Shaping a nanobody against a peroxiredoxin

The chemical problem at this site was a largely helical surface on which charged and polar side chains lay among greasy ones. A binder had to cover hydrophobic groups without stranding charges away from water or a partner. The target was a peroxiredoxin from a Verrucomicrobiales bacterium, and the binder was a nanobody. All structures and binding effects here were computed rather than measured, and the predictions may be mistaken.

Target sequence: MAEPEVKNRKPRLLILIDSDPRTSPRPAEALRVAGGIGVWEQVQVSVVLRHAASWAYSANAEGLKGGRMFRQFIGMVRESGGEVYVQASEETMQVIDAETLMQRNLKDSRLAELAAGADYLMRF

Starting nanobody: QVQLVESGGGLVQAEGSLRLSCLVSGDIFDYAVLGWYRQAPGKQREFVARILGDGNTKYADSVRGRFTISKDNSKKTLYLQMGSLQPEDTAVYYCRLLDFLDYWGQGTQVTVSS

Modelled complex:
């Protein structure tokens, strides 16, 4: 009896987060969902915190909805092999650490590449 | 800047115990995902254990029941209590802080003799 062929590559999920974590709980909730999906390692998760959502990278956890758990959710996504990126706004460029911008800030062309490679897309 | 410094490694006989420590500088210790990884000669670095900011733990199957990960937020120190050590546990042990960026310590050697 032939088993279905098992693919070596996981399905790819792209999660876009636009809401401002200083005033909305949706960014933390989205990251919690992303972390939960990633924990079973069945899906390759990429998260992009765009514009207002990039405030997640600028302040300590106490200033964000979700508080200190916000940072734990990011770590959970990355521990499971996923990635978390930003698209910084002009404003957040001034407050996000330079090393973090260098490694995690995406230009539109790179986001387009992620989107083109994604099997599924979610927006928060 | 976040820095991680491991200590507590050494030479120990099989069935012995060691406690590794990792002192973390920086404000994100309490919230971050913290873990221990190890690399034996000629092998890839492998997961050992991790602890979440809320205290939830996860272990590799090979160490479950023998190793205990813990942390002390007041001392900003991550621990790995290793018991029932066997020669196959011989490796360089690294602590990891996982947040927006990866932070790794320089590693501490653990050698288990038979």

Numbering runs sequentially along each chain, not by an antibody scheme. Every mutation was made in the binder, on the current lead, which at first was the starting nanobody.

Step 1. Together, p.Gly53Ser and p.Asp54His in CDR2 weakened the modelled interaction, and both were dropped. Ser53 added a hydrogen bond to the target's Gln72, but His54 gave up the aspartate's bonds to that residue and only grazed it and Met69. The binder's Phe100 also lost its backbone hydrogen bonds to the target's Arg78 and Arg104.

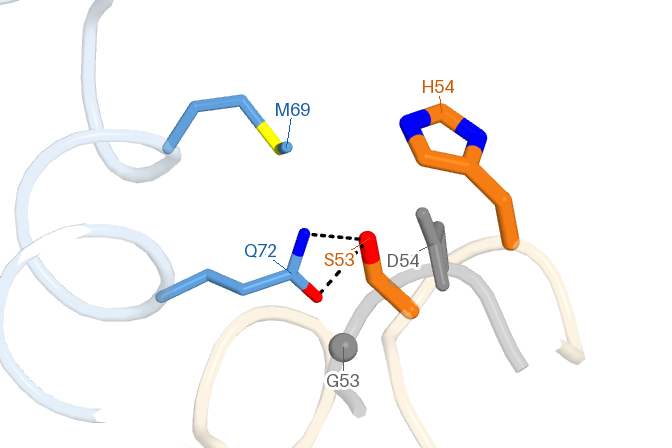
Mutations p.Gly53Ser and p.Asp54His beside Met69 and Gln72, with old side chains gray, new ones orange and target residues blue. The close-ups each come from a single predicted structure, whose polar contacts are dashed; a bond that most other predictions lack is treated as absent in the text.

Step 2. The mutation p.Asp54Leu was expected to hurt, so the current lead stayed. Leucine lay against the target's Met69, but the hydrogen bonds to its Gln72 disappeared, as did the bond from binder Phe100 to target Arg104. The new greasy contact apparently did not repay those losses.

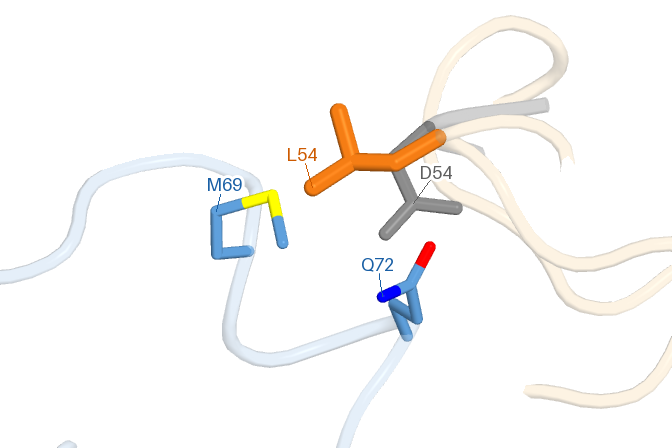
Mutation p.Asp54Leu with the target's Met69 and Gln72.

Step 3. With p.Leu52Phe in CDR2, the modelled interaction became much weaker, and the mutation was discarded. Leucine had rested against the target's Gln72 and Met76. The variant could not be placed reliably, so crowding by the rigid ring remained only a guess.

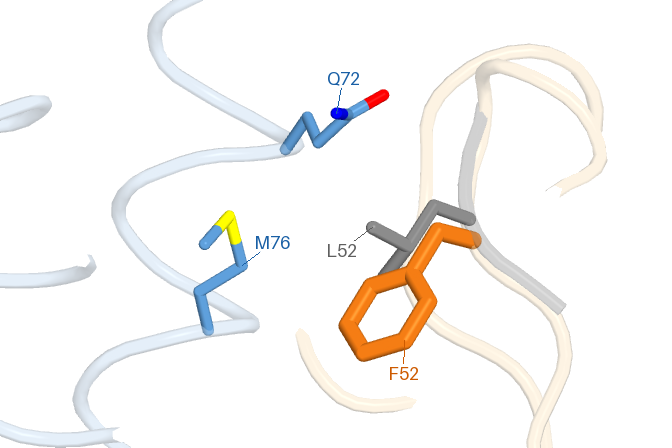
Mutation p.Leu52Phe with the target's Gln72 and Met76.

Step 4. Combining p.Leu52Phe with p.Phe100Ile in CDR3 was expected to hurt badly, and neither was kept. Phe52 touched the target's Met76 but not Gln72. Ile100 still met the target's Tyr57 and Arg71, but exchanged Ile74 for Thr100 and lost the backbone bonds to Arg78 and Arg104. Since Phe52 had been costly alone, isoleucine's share was unclear.

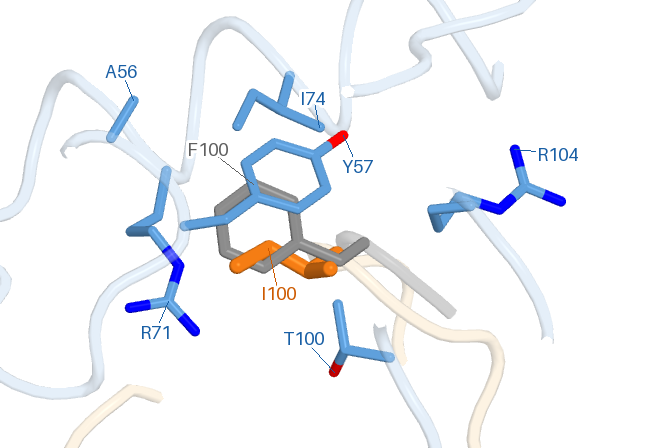
Mutation p.Phe100Ile among target residues including Tyr57, Arg71, Ile74 and Thr100.

Step 5. The CDR3 pair p.Asp99Glu and p.Leu101Asp greatly weakened the modelled interaction and was set aside. The binder's Asp99 had formed a salt bridge with the target's Arg71, while Leu101 had leaned on the target's Glu99 and Gln103. No trustworthy arrangement emerged. A longer acid might have misaligned the bridge, or Asp101 might have repelled the target's Glu99.

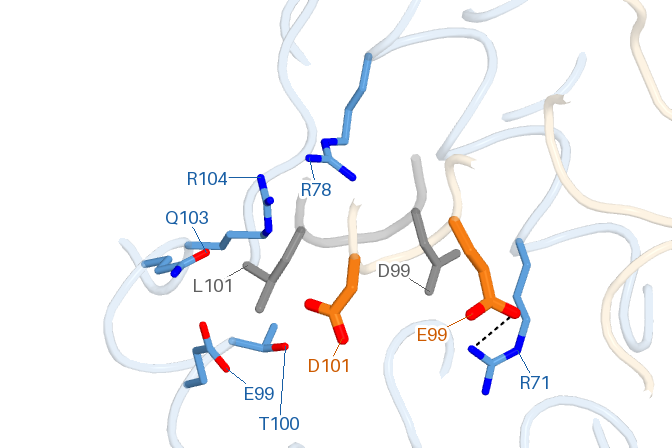
Mutations p.Asp99Glu and p.Leu101Asp near target residues including Arg71, Arg78, Glu99 and Gln103.

Step 6. The mutation p.Gly53Leu strengthened the modelled interaction, and this variant became the current lead. Where glycine had offered only a backbone hydrogen bond to the target's Gln72, leucine kept that bond and reached Arg68 and Met69. The binder's Tyr31 and Ala32 gained backbone bonds to Gln72 as Asp54 lost its own. Covering more nonpolar surface probably helped, and the Asp54 bonds appeared replaceable.

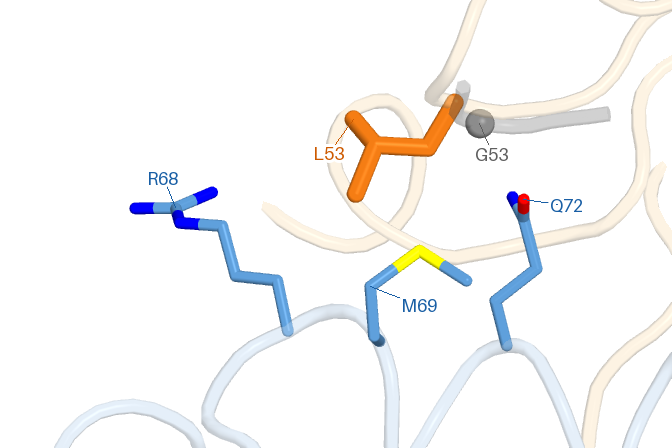
Mutation p.Gly53Leu with the target's Arg68, Met69 and Gln72.

Step 7. The mutation p.Asp99Asn was expected to do considerable harm and was not retained. Asparagine has nearly aspartate's shape but no charge, so it could not preserve the salt bridge to the target's Arg71. That suggested the charge mattered, although the variant's placement was too uncertain to show new contacts.

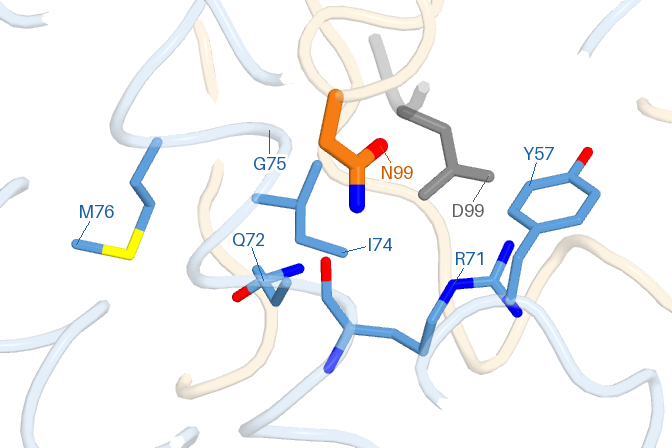
Mutation p.Asp99Asn laid onto the earlier design's pose, near target residues including Arg71, Ile74 and Gly75.

Step 8. With p.Leu101Phe, the modelled interaction grew stronger, and the mutation joined the current lead. Leucine had touched the target's Glu99, Thr100 and Gln103, whereas the ring lay against Asp97 and Glu99. Elsewhere, binder Lys58 gained a salt bridge to target Glu41, while binder Tyr31 lost some packing. The benefit may have come from the broader side chain or from this wider resettling.

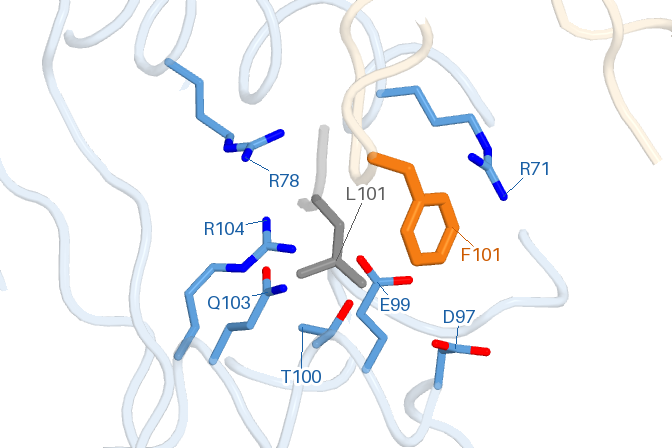
Mutation p.Leu101Phe near target residues including Asp97, Glu99, Thr100 and Gln103.

Step 9. Made together, p.Ala32Gly in CDR1 and p.Leu53Tyr were expected to help, and both were carried forward. Tyrosine retained leucine's contacts with the target's Met69 and Gln72 and extended to Phe73 and Met76, a patch well suited to an aromatic ring. Gly32 lost alanine's backbone bond to Gln72, while binder Asp27 gained one to target Arg68. The wider coverage was a plausible cause, but neither mutation was tested alone.

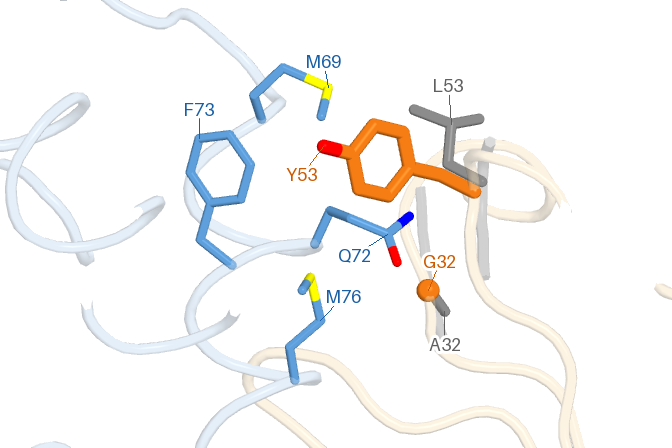
Mutations p.Ala32Gly and p.Leu53Tyr with the target's Met69, Gln72, Phe73 and Met76.

Step 10. The pair p.Tyr31Phe in CDR1 and p.Asp102Glu in CDR3 left the modelled interaction about the same and was not adopted. Like tyrosine, Phe31 lay against the target's Arg68 and Met69 and bonded backbone to backbone with Gln72. Asp102 by then had no lasting partner, and Glu102 merely brushed the target's Arg78. The salt bridge to target Glu79 passed from binder Arg50 to Arg96.

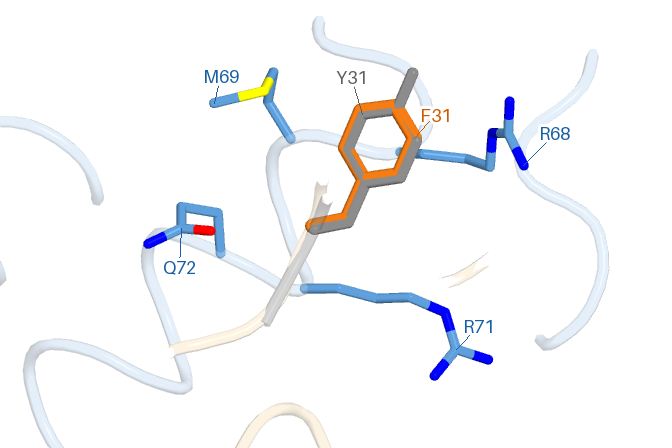
Mutation p.Tyr31Phe with the target's Arg68, Met69, Arg71 and Gln72.

Step 11. On its own, p.Phe100Ile made the modelled interaction far weaker, so phenylalanine stayed. Isoleucine still reached the target's Tyr57, Arg71 and Ile74, but lost Phe70 and the backbone bond to Arg104. Binder Asp27 also came near the like-charged target Glu62. A shorter, branched side chain seemingly could not fill this aromatic-lined spot.

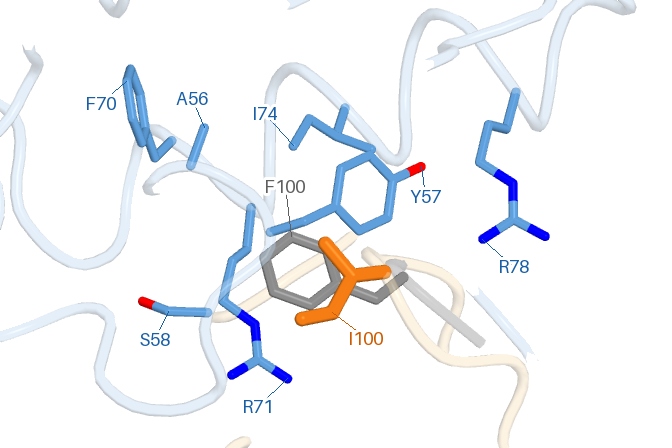
Mutation p.Phe100Ile among target residues including Tyr57, Phe70, Arg71 and Ile74.

Step 12. Pairing p.Tyr31Trp with p.Asp102Gly was expected to hurt severely, and both were abandoned. No dependable model of the complex resulted. Tryptophan might have been too bulky beside the target's Arg68 and Met69, or glycine might have loosened CDR3, but the contacts could not settle this.

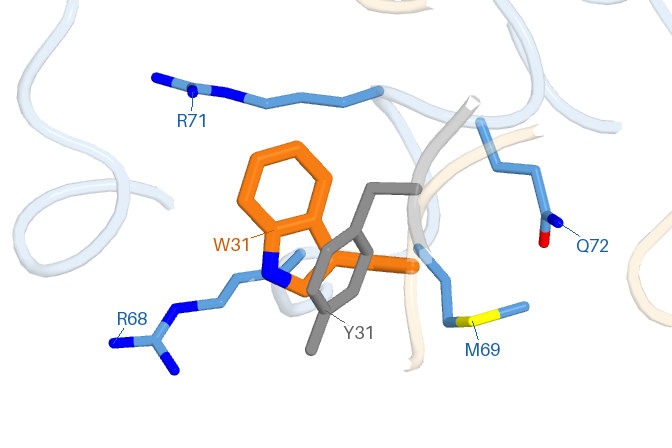
Mutation p.Tyr31Trp with the target's Arg68, Met69, Arg71 and Gln72.

Step 13. Alone, p.Tyr31Phe was expected to make little difference, and the current lead kept its tyrosine. Contacts with the target's Arg68, Met69 and Gln72 were unchanged, suggesting that the hydroxyl contributed little.

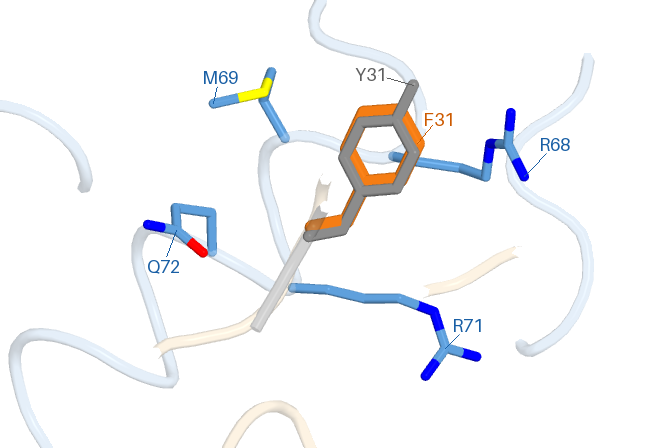
Mutation p.Tyr31Phe beside the target's Arg68, Met69, Arg71 and Gln72.

Step 14. The modelled interaction weakened sharply with p.Leu52Lys, which was dropped. Leucine had sat against the target's Met76, and the variant found no credible placement. A charge would be costly in such greasy surroundings; taken with the phenylalanine result, this suggested a need for compact hydrophobic shape.

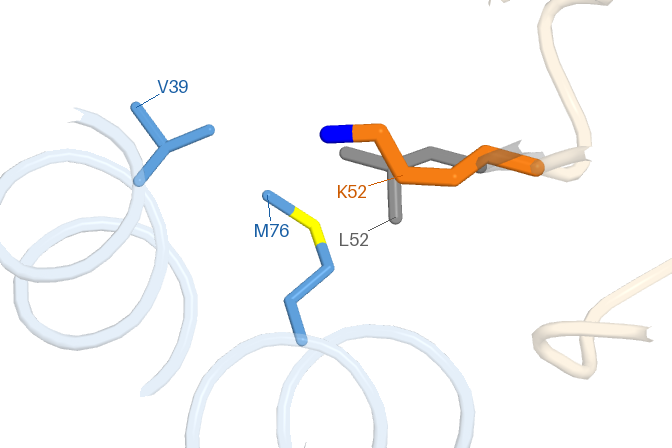
Mutation p.Leu52Lys with the target's Val39 and Met76.

Step 15. In CDR3, p.Leu98Asn was expected to hurt greatly and was not kept. Leucine had nestled against the target's Arg78 and Glu79, and asparagine hydrogen-bonded to them instead. Glu79 lost the binder's Arg50 but gained Tyr37 and Arg96, while binder Phe100 slipped from target Phe70. The new polar links apparently could not replace the packing, perhaps because they competed with water.

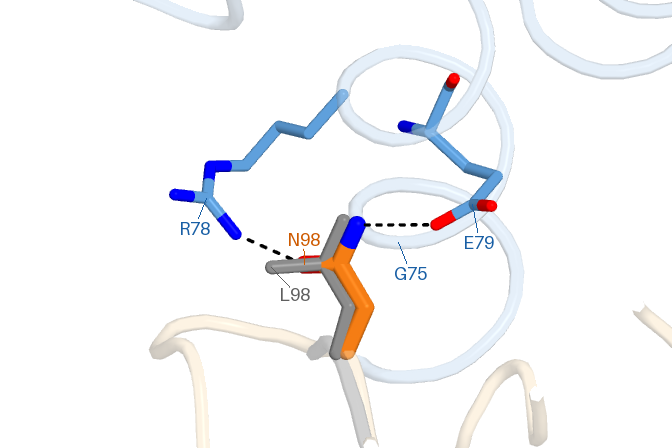
Mutation p.Leu98Asn with the target's Gly75, Arg78 and Glu79.

Step 16. With p.Asp99Trp, the modelled interaction got much weaker, and aspartate remained. Tryptophan preserved packing against the target's Arg71 and the backbone bond to Arg78, but not the salt bridge. Binder Asp27 also lost its hold on target Arg68. As with asparagine, removing the charge was a likely cause.

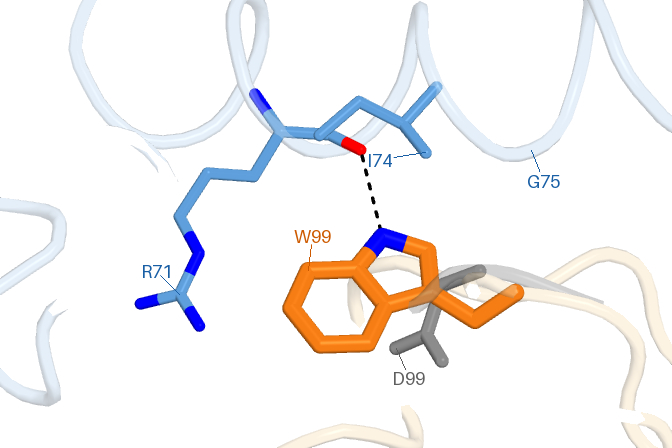
Mutation p.Asp99Trp with the target's Arg71, Ile74 and Gly75.

Step 17. Together, p.Tyr53Gln and p.Lys58Leu in CDR2 were expected to hurt substantially, and the current lead stood. Gln53 engaged the target's Gln72 but left Met69, Phe73 and Met76. Leu58 lost the salt bridge to target Glu41, and binder Asp27 let go of target Arg68. Either mutation could have been responsible.

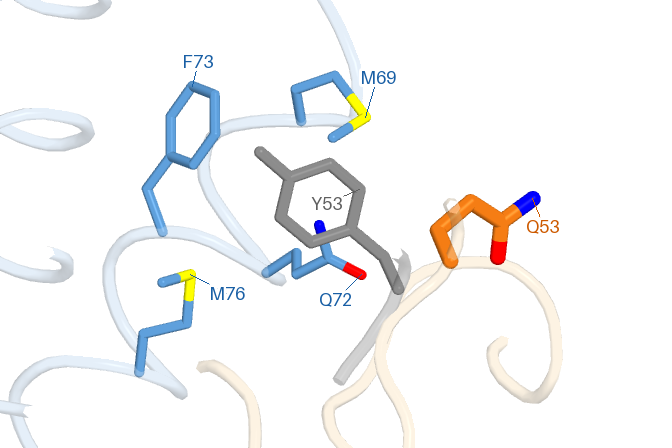
Mutation p.Tyr53Gln with the target's Met69, Gln72, Phe73 and Met76.

The best design was the one reached in step 9, carrying p.Ala32Gly, p.Gly53Tyr and p.Leu101Phe. Its modelled interaction was much stronger than the starting nanobody's, and its interface was predicted with confidence.

Final nanobody: QVQLVESGGGLVQAEGSLRLSCLVSGDIFDYGVLGWYRQAPGKQREFVARILYDGNTKYADSVRGRFTISKDNSKKTLYLQMGSLQPEDTAVYYCRLLDFFDYWGQGTQVTVSS

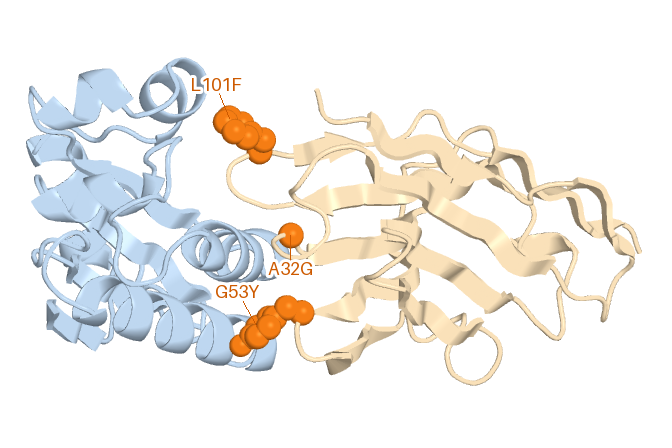
The whole final complex, with the target pale blue, the binder pale orange and side chains that differ from the start as orange spheres.

The predictions favored a binder that covered the target's helical face from Arg68 to Glu79 with fitted hydrophobic side chains and paired the surrounding charges. In CDR3, they favored Phe100 against the target's Tyr57, Phe70 and Ile74, Asp99 opposite its Arg71, Leu98 against its Arg78 and Glu79, and Phe101 near its Asp97. In CDR2, they favored Leu52 on the target's Met76 and a large hydrophobic residue at 53, best seen as tyrosine accompanied by Gly32. Binder position 31 accepted tyrosine or phenylalanine. Salt bridges from binder Asp27, Arg50 and Lys58 to target Arg68, Glu79 and Glu41 completed the modelled interface, though none was tested by a single mutation. The changes to avoid, by these predictions, were an aromatic ring or a charge at binder position 52, a polar replacement for Leu98, loss of the charge at Asp99 and loss of the ring at Phe100.